# A nanobody against an Hsp90 activator

Target, the Hsp90 activator from Acidomonas methanolica: MHERSATILIKAPHTVVWDALTSPSQIERYFFGTKLTTDWLIDSPMTFRGDYQGKTYEDRGTVLTFDPPTGLSYSYWSSFSGTEDLPATRLIIRYVLERFLHELNR

Starting nanobody: QVQLQESGGGLVQAGGSLRLSCAASGRTPDILAMGWFRKAPGKEREFVAAITLIRGRTYYADSVKGRFAFSRDNAKNTVYLQMNSLKPEDTAVYYCVASLLLGFSSSGPNPLVYWGQGTQVTVSS

This is the structural model for those sequences.
């Protein structure tokens, strides 16, 4: 079993980072006009709806973990992927926000 | 830390072409979007192009649509910007950006977006 991870120092307040990850209005700003609909409840659906090249698209997700303000994960499937929307064809997107007093935020 | 290395800038006559490259390296989490901004003297920094790395959608500023094309080499963690039919108005420092979010904004704070050092593109008339 192989697991890969990376840790990155982010020079921004945790609240700014968390808002960027979770807020539909921030996602609309960052994801090129895409509108997120979610209640952030475990196992509930997420939809990412927008326009691309004159066509409306709806990408789908499911909330997997939601531990504010430090972590979240969801599955993600794009209507443009060319695959059926099945658990095996979804990507898993996971964010873990960590702060290490000893080494990072001098 | 994400490190971004741009290359491919230079001097070219109007109507010419250049291809910019940007390679991301270092100990990185998955990057979810990459793109290009440019800064001309006396102007605000301007969005040029982006690609979402989940499902590969590409986005372009109106001023470059049809002339610039974005591509990527997933094996090399590298994106390219092919710039054709260049105009003197395209003269700028071009910056590569990489985002840990699903995209990035043309203005305001981008706390999960990393910037390269920039590469100069000069288009003579």
């Amino acid at each position: 079993m192989h697991e890969r991870s990376a840790t990155i120092l982010i020079k921004a307040p945790h609240t700014v980072v968390w808002d960027a990850l979770t807020s539909p209005s921030q996602i609309e700003r960052y994801f090129f006009g895409t509108k997120l609909t979610t209640d952030w409840l475990i196992d509930s659906p997420m939809t990412f709806r927008g326009d691309y090249q004159g066509k409306t698209y709806e990408d789908r997700g499911t909330v997997l973990t939601f531990d504010p303000p430090t972590g979240l994960s969801y599955s993600y499937w794009s209507s443009f992927s060319g695959t059926e929307d099945l658990p095996a064809t979804r990507l898993i997107i996971r964010y873990v926000l960590e702060r290490f007093l000893h080494e990072l935020n001098r | 830390q994400v490190q971004l290395q741009e290359s491919g800038g230079g001097l070219v006559q109007a109507g010419g072409s250049l291809r910019l490259s940007c390679a991301a390296s270092g100990r990185t989490p998955d990057i979810l979007a990459m793109g290009w901004f440019r800064k001309a003297p006396g102007k605000e920094r301007e969005f040029v192009a982006a690609i979402t790395l989940i499902r590969g959608r590409t986005y372009y500023a109106d001023s470059v649509k049809g002339r610039f094309a974005f591509s990527r080499d997933n094996a090399k963690n590298t994106v390219y910007l092919q710039m054709n039919s260049l105009k003197p108005e395209d003269t700028a420092v071009y910056y590569c950006v990489a985002s840990l979010l699903l995209g990035f904004s043309s203005s305001g704070p981008n706390p999960l977006v990393y910037w390269g050092q920039g590469t100069q593109v000069t288009v003579s008339s």

The site combines a helical stretch of the target (Val17 to Tyr30), the adjoining loop (Phe31, Phe32) and several strands. The nanobody's CDR3 lies along the helical stretch and reaches target Ile8 and Tyr95, while CDR2 meets target Phe32, Tyr52, Asp59 and Tyr76.

All structures and binding changes here are computed, and none has been confirmed by measurement. Numbering is sequential along each chain, with no antibody scheme applied. Each variant mutates the incumbent, the best nanobody so far, and is compared with it.

## CDR3 along the helical stretch

Q: N110V replaces an asparagine that grazes target Tyr30. Keep or toss, binding-wise?

A: Keep; predicted binding improves, and this variant becomes the incumbent. Val110 rests against that tyrosine, and binder Pro111 gains contact with target Ala20. A nonpolar side chain probably suits the aromatic ring better than an amide does.

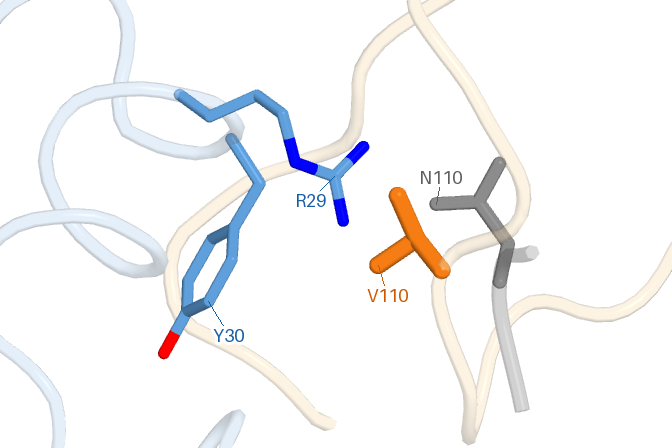
N110V beside target Arg29 and Tyr30, with the old side chain gray, the new one orange and target residues blue. Each close-up shows one of several predicted models, with close polar atoms joined by dashes; a bond that most other predictions lack is treated as absent in the text.

Q: Binder Leu102 leans on target Phe31, and Gly103 brushes target Tyr30 and Phe32. With L102F and G103M, does the nanobody hold on as well as before?

A: No, it is predicted to hold on far less well, and no reliable pose emerges. Both mutations add bulk and may crowd the aromatic rings, but their effects cannot be separated.

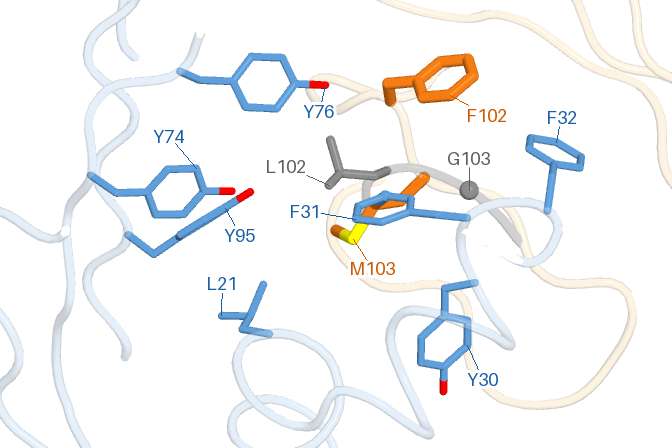
L102F and G103M with target Tyr30, Phe31 and Phe32.

Q: Binder Ser105 lies against target Arg29 and Tyr30, hydrogen-bonding to the arginine's backbone. Weaker or stronger with S105Y?

A: Neither, by prediction, so serine stays. Tyr105 keeps both neighbours and hydrogen-bonds to target Gln26 instead, while binder Asp30 gains contact with target Arg4. However, binder residues 109 to 111 lose contacts, including Val110's with target Tyr30, so gains and losses may cancel.

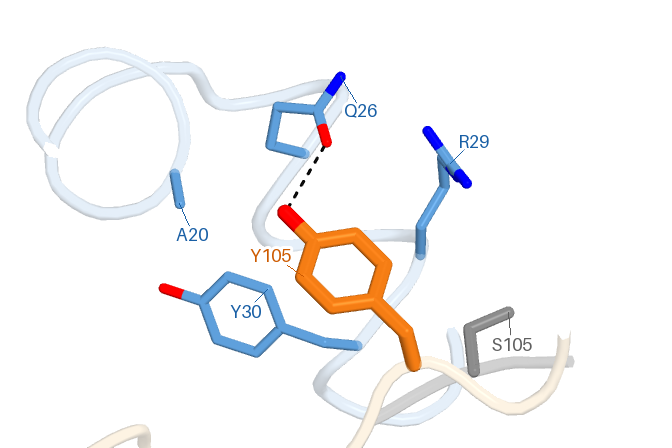
S105Y with target Gln26, Arg29 and Tyr30.

## The CDR loops around the aromatic patch

Q: Binder Tyr59 contacts target Phe32 and Tyr52, Leu102 meets target Phe31, Ser107 skims target Arg29, and Leu112 sits on target Ile10 and Val17. Do Y59R, L102I, S107P and L112F give the target a stronger partner?

A: No, a far weaker one is predicted, with no dependable placement. Reshaping several hydrophobic contacts while stiffening the loop with proline may be too disruptive, though no single mutation can be blamed.

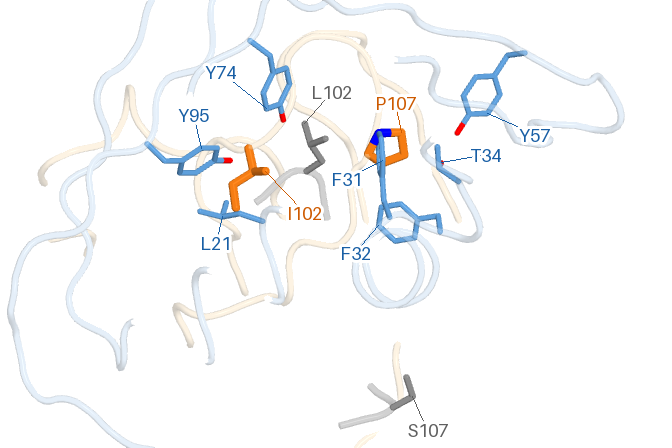
L102I and S107P, laid onto the earlier design's pose, with target Phe31, Phe32 and Tyr95.

Q: G103L changes only the glycine that brushes target Tyr30 and Phe32. What is its impact on binding?

A: Strongly negative, the prediction says, and the complex has no convincing arrangement. Although leucine ordinarily suits aromatic neighbours, this position probably needs glycine's small size or its unusual backbone freedom.

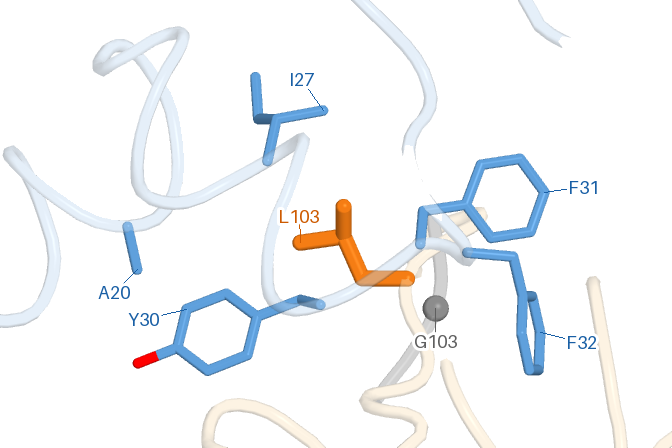
G103L with target Tyr30, Phe31 and Phe32.

Q: Binder Leu101 and Val110 both press against target Tyr30. Do L101D and V110A make the nanobody bind better?

A: No, it is expected to bind far worse, and its position becomes uncertain. Aspartate would put a charge in a nonpolar contact, and alanine would cover less of the ring; either could contribute.

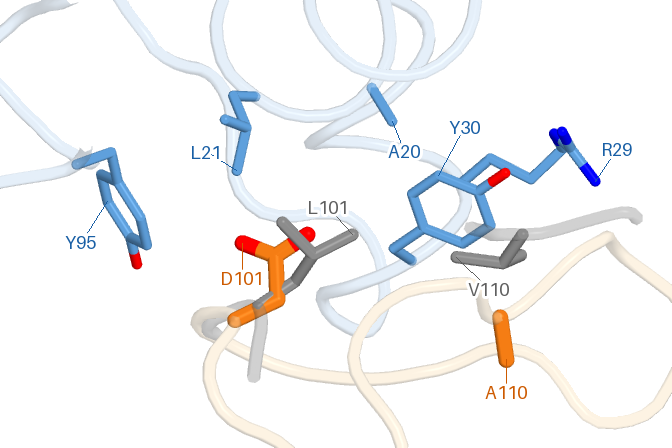
L101D and V110A with target Leu21, Tyr30 and Tyr95.

Q: Binder Leu32, in CDR1, lightly touches target Tyr95, and Gly103 skirts target Tyr30 and Phe32. L32K with G103P: keep or toss?

A: Toss; predicted binding worsens sharply, with no trustworthy pose. Proline restricts the backbone where glycine frees it, which fits the G103L result, but the lysine's charge may also matter.

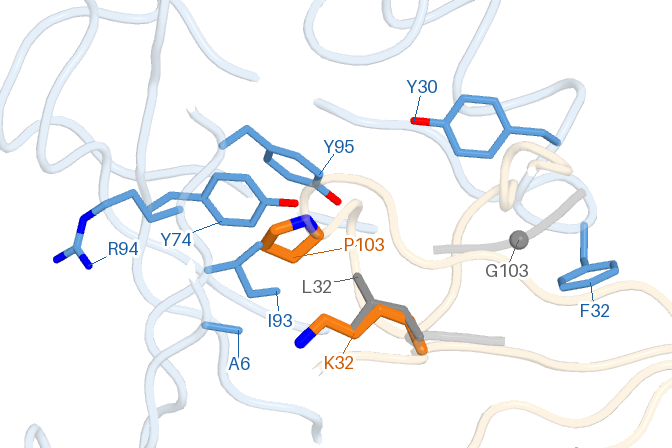
G103P and L32K, laid onto the earlier design's pose, with target Tyr30, Phe32 and Tyr95.

## CDR2 and the strands

Q: Binder Ile54 rests on target Leu91. Does the I54V variant hold on as well as the incumbent?

A: Yes, about as well in the prediction, and the incumbent stands. Val54 contacts target Tyr76 and Leu91, and binder Leu32 reaches target Ile93. This hydrophobic patch seems to accept a smaller side chain.

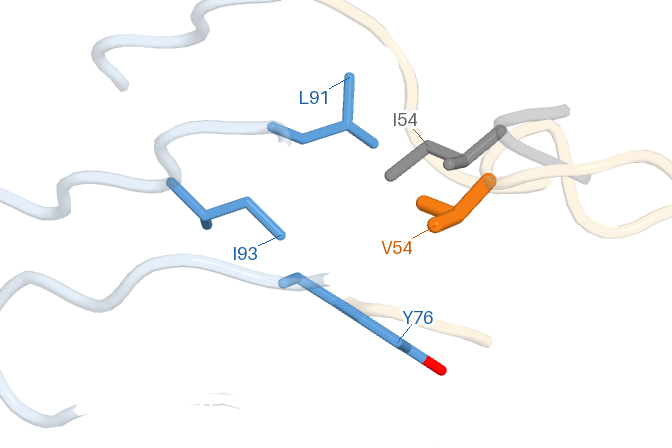
I54V with target Tyr76, Leu91 and Ile93.

Q: Binder Arg57 forms a salt bridge with target Asp59 and lies against target Tyr52, Tyr57 and Phe80. Binder Tyr59 meets target Phe32 and Tyr52, while Pro29 and Ser107 graze target Ala6 and Arg29, respectively. Weaker or stronger with P29T, R57D, Y59I and S107Y?

A: Much weaker, by prediction, with no credible docking. Turning the salt bridge into a pair of negative charges is a plausible cause, but that mutation is not tested alone.

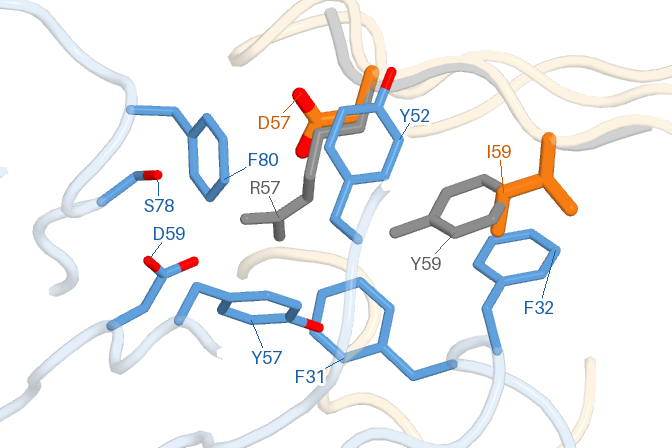
R57D and Y59I, laid onto the earlier design's pose, with target Phe32, Tyr52 and Asp59.

Q: Binder Arg55 contacts target Ser78 and Ser81, and Ser105 sits by target Arg29 and Tyr30, bonded to the arginine's backbone. Do R55N and S105Q make a stronger partner?

A: Yes, a stronger one is predicted, and it becomes the incumbent. Both new residues touch the target only lightly, but binder Thr52 gains target Phe31 and Ile54 gains target Ile93. CDR2 may settle closer, although the contacts do not show which mutation helps.

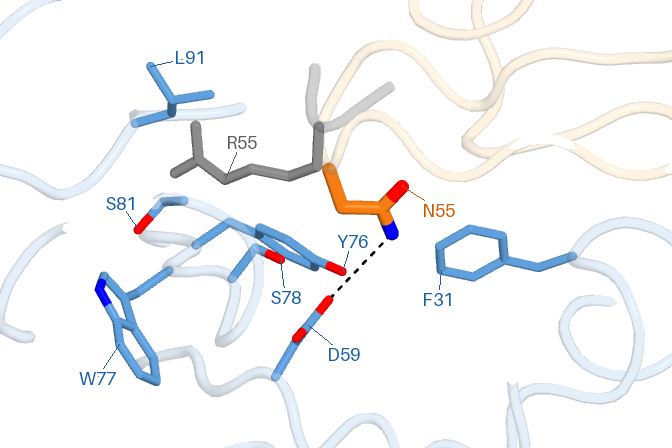
R55N with target Phe31, Asp59, Tyr76 and Ser78.

## The rim and core of the site

Q: Binder Pro109 has no lasting contact with the target. How does P109L affect binding?

A: Negligibly, the prediction suggests, so proline remains. Leu109 finds no stable contact either, which probably explains the lack of effect.

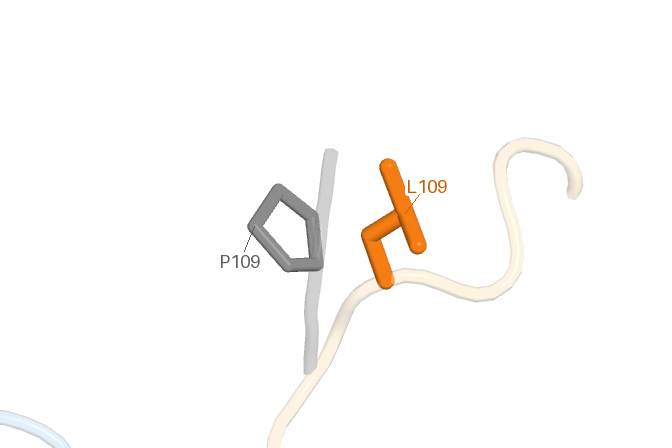
P109L, with no target residue close enough to be drawn.

Q: Binder Pro29 and Ile31 make no consistent contact, Ile54 covers target Tyr76, Leu91 and Ile93, and Gly108 skims target Arg29. Do P29S, I31T, I54A and G108Q improve binding?

A: No, predicted binding stays about the same, and none is kept. Ser29 and Thr31 remain uninvolved, and Gln108 only brushes target Arg29. Ala54 retains just target Tyr76, and binder Thr52 loses target Phe32. Perhaps in compensation, binder Leu32 reaches target Ile93 and Arg57 hydrogen-bonds to target Ser78.

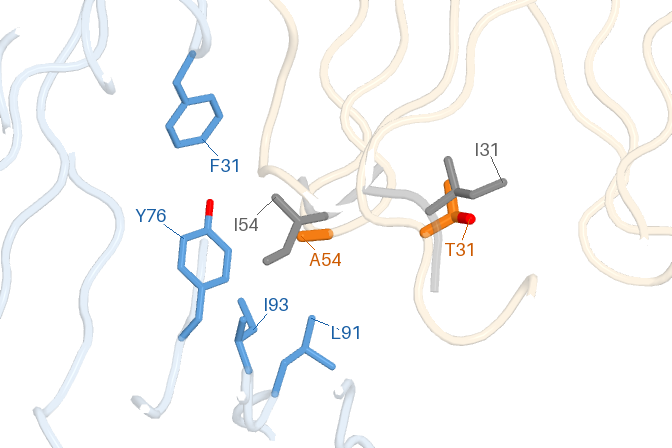
I54A and I31T with target Tyr76, Leu91 and Ile93.

Q: The backbone of binder Leu100 hydrogen-bonds to target Tyr95, and Gly103 lightly touches target Tyr30, Phe31 and Phe32. L100Q with G103F: keep or toss?

A: Toss; predicted binding falls steeply. Phe103 does lie against those rings, and Gln100 contacts target Ile8 and bonds to the backbone of target Leu9. Yet the bond to Tyr95 disappears, and binder Ala50 and Thr52 lose target Phe32. The new ring may displace its neighbours, though the glutamine could share responsibility.

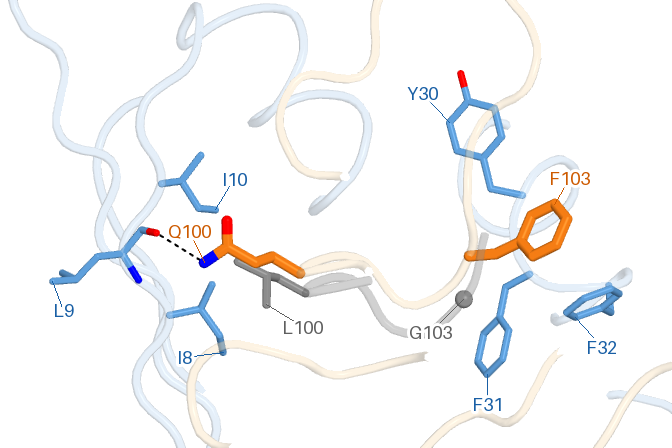
L100Q and G103F with target Ile8, Leu9, Tyr30, Phe31 and Phe32.

Q: Binder Asp30 has no persistent partner on the target. Does the D30S variant hold on as well?

A: Yes, about equally in the prediction, so aspartate stays. Ser30 only grazes target Arg4, suggesting a peripheral position.

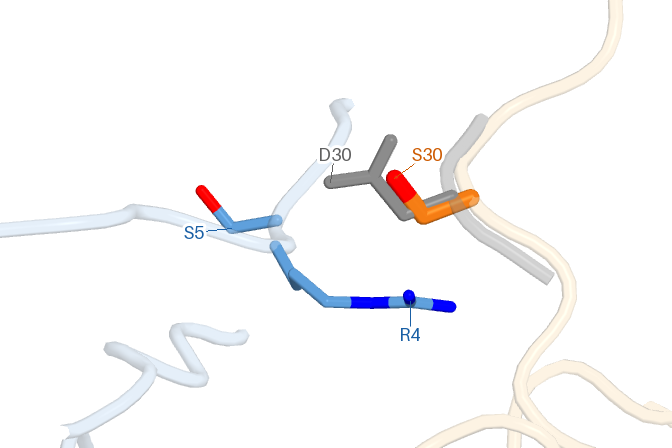
D30S with target Arg4 and Ser5.

Q: Binder Ile54 sits on target Tyr76, Leu91 and Ile93, and Leu102 on target Phe31. Weaker or stronger with I54M and L102N?

A: Weaker, by prediction, so both are dropped. The new residues keep the same partners, while binder Pro111 loses target Val17. A polar amide against phenylalanine is the likelier cost, since position 54 tolerates other substitutions, but methionine is not tested alone.

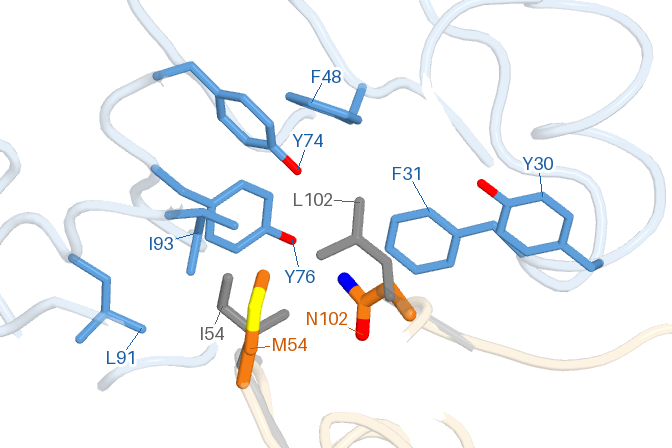
I54M and L102N with target Phe31, Tyr76, Leu91 and Ile93.

Q: Binder Thr58 hydrogen-bonds to target Tyr52 through both backbone and side chain, and Phe104 shares a backbone hydrogen bond with target Tyr30. Binder Gly108 grazes target Arg29, and Pro109 has no regular contact. Do T58I, F104L, G108D and P109L give a stronger partner?

A: Yes, a stronger one is predicted, and all are kept. Ile58 and Leu104 preserve the backbone bonds, Asp108 forms a salt bridge with target Arg29, and Leu109 now meets target Tyr30. Binder Gln105 bonds to the backbone of target Phe32 and Ser106 to target Arg29, while Ala50 loses target Phe32 and Pro111 trades target Val17 for Ala12. The charge pairing may help, but credit belongs to the set, and P109L alone makes little predicted difference.

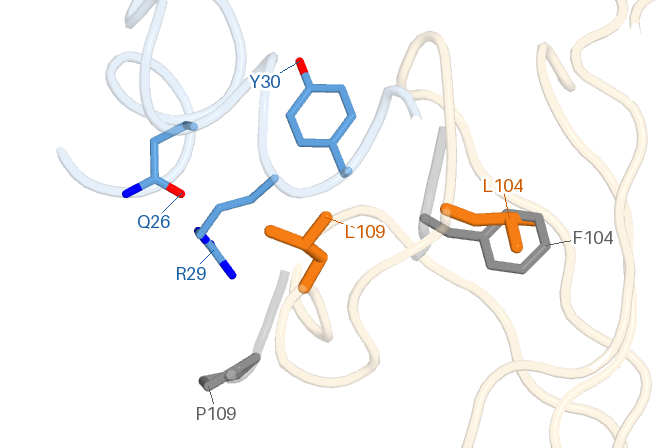
F104L and P109L with target Gln26, Arg29 and Tyr30.

## What this target wants

The best design carries R55N, T58I, F104L, S105Q, G108D, P109L and N110V, and is predicted to bind far better than the starting nanobody.

Final sequence: QVQLQESGGGLVQAGGSLRLSCAASGRTPDILAMGWFRKAPGKEREFVAAITLINGRIYYADSVKGRFAFSRDNAKNTVYLQMNSLKPEDTAVYYCVASLLLGLQSSDLVPLVYWGQGTQVTVSS

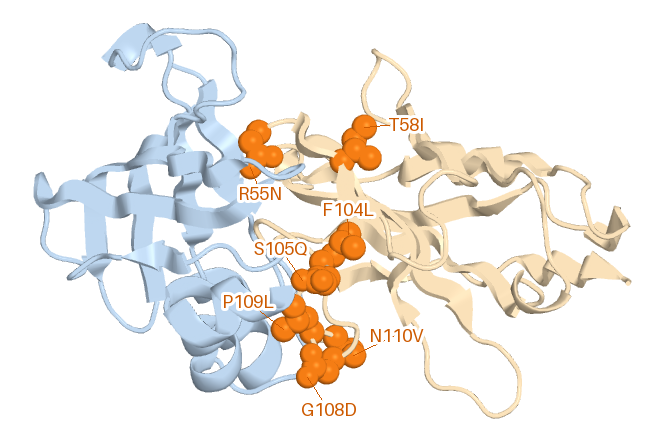
The final complex, target pale blue and binder pale orange, with side chains that differ from the start as orange spheres.

The predictions favor a nonpolar CDR3 core: leucines at binder positions 100, 101, 102 and 112 against target Ile8, Ile10, Val17, Tyr30 and Phe31, with glycine at 103. They also favor valine at 110, although its contact with target Tyr30 does not persist in the final model. Backbone hydrogen bonds from binder positions 58, 100 and 104 reach target Tyr52, Tyr95 and Tyr30, and the best design offers target Arg29 both Asp108 and Ser106.

In CDR2, the predictions favor keeping Arg57 opposite target Asp59, Tyr59 against target Phe32 and Tyr52, and a nonpolar residue at 54, where size seems flexible. Binder positions 29 to 31 appear tolerant.

The clearest thing to avoid is replacing Gly103. Polar or charged residues at 101 and 102, and a negative charge at 57, also look unfavorable, though that evidence comes only from combined mutations.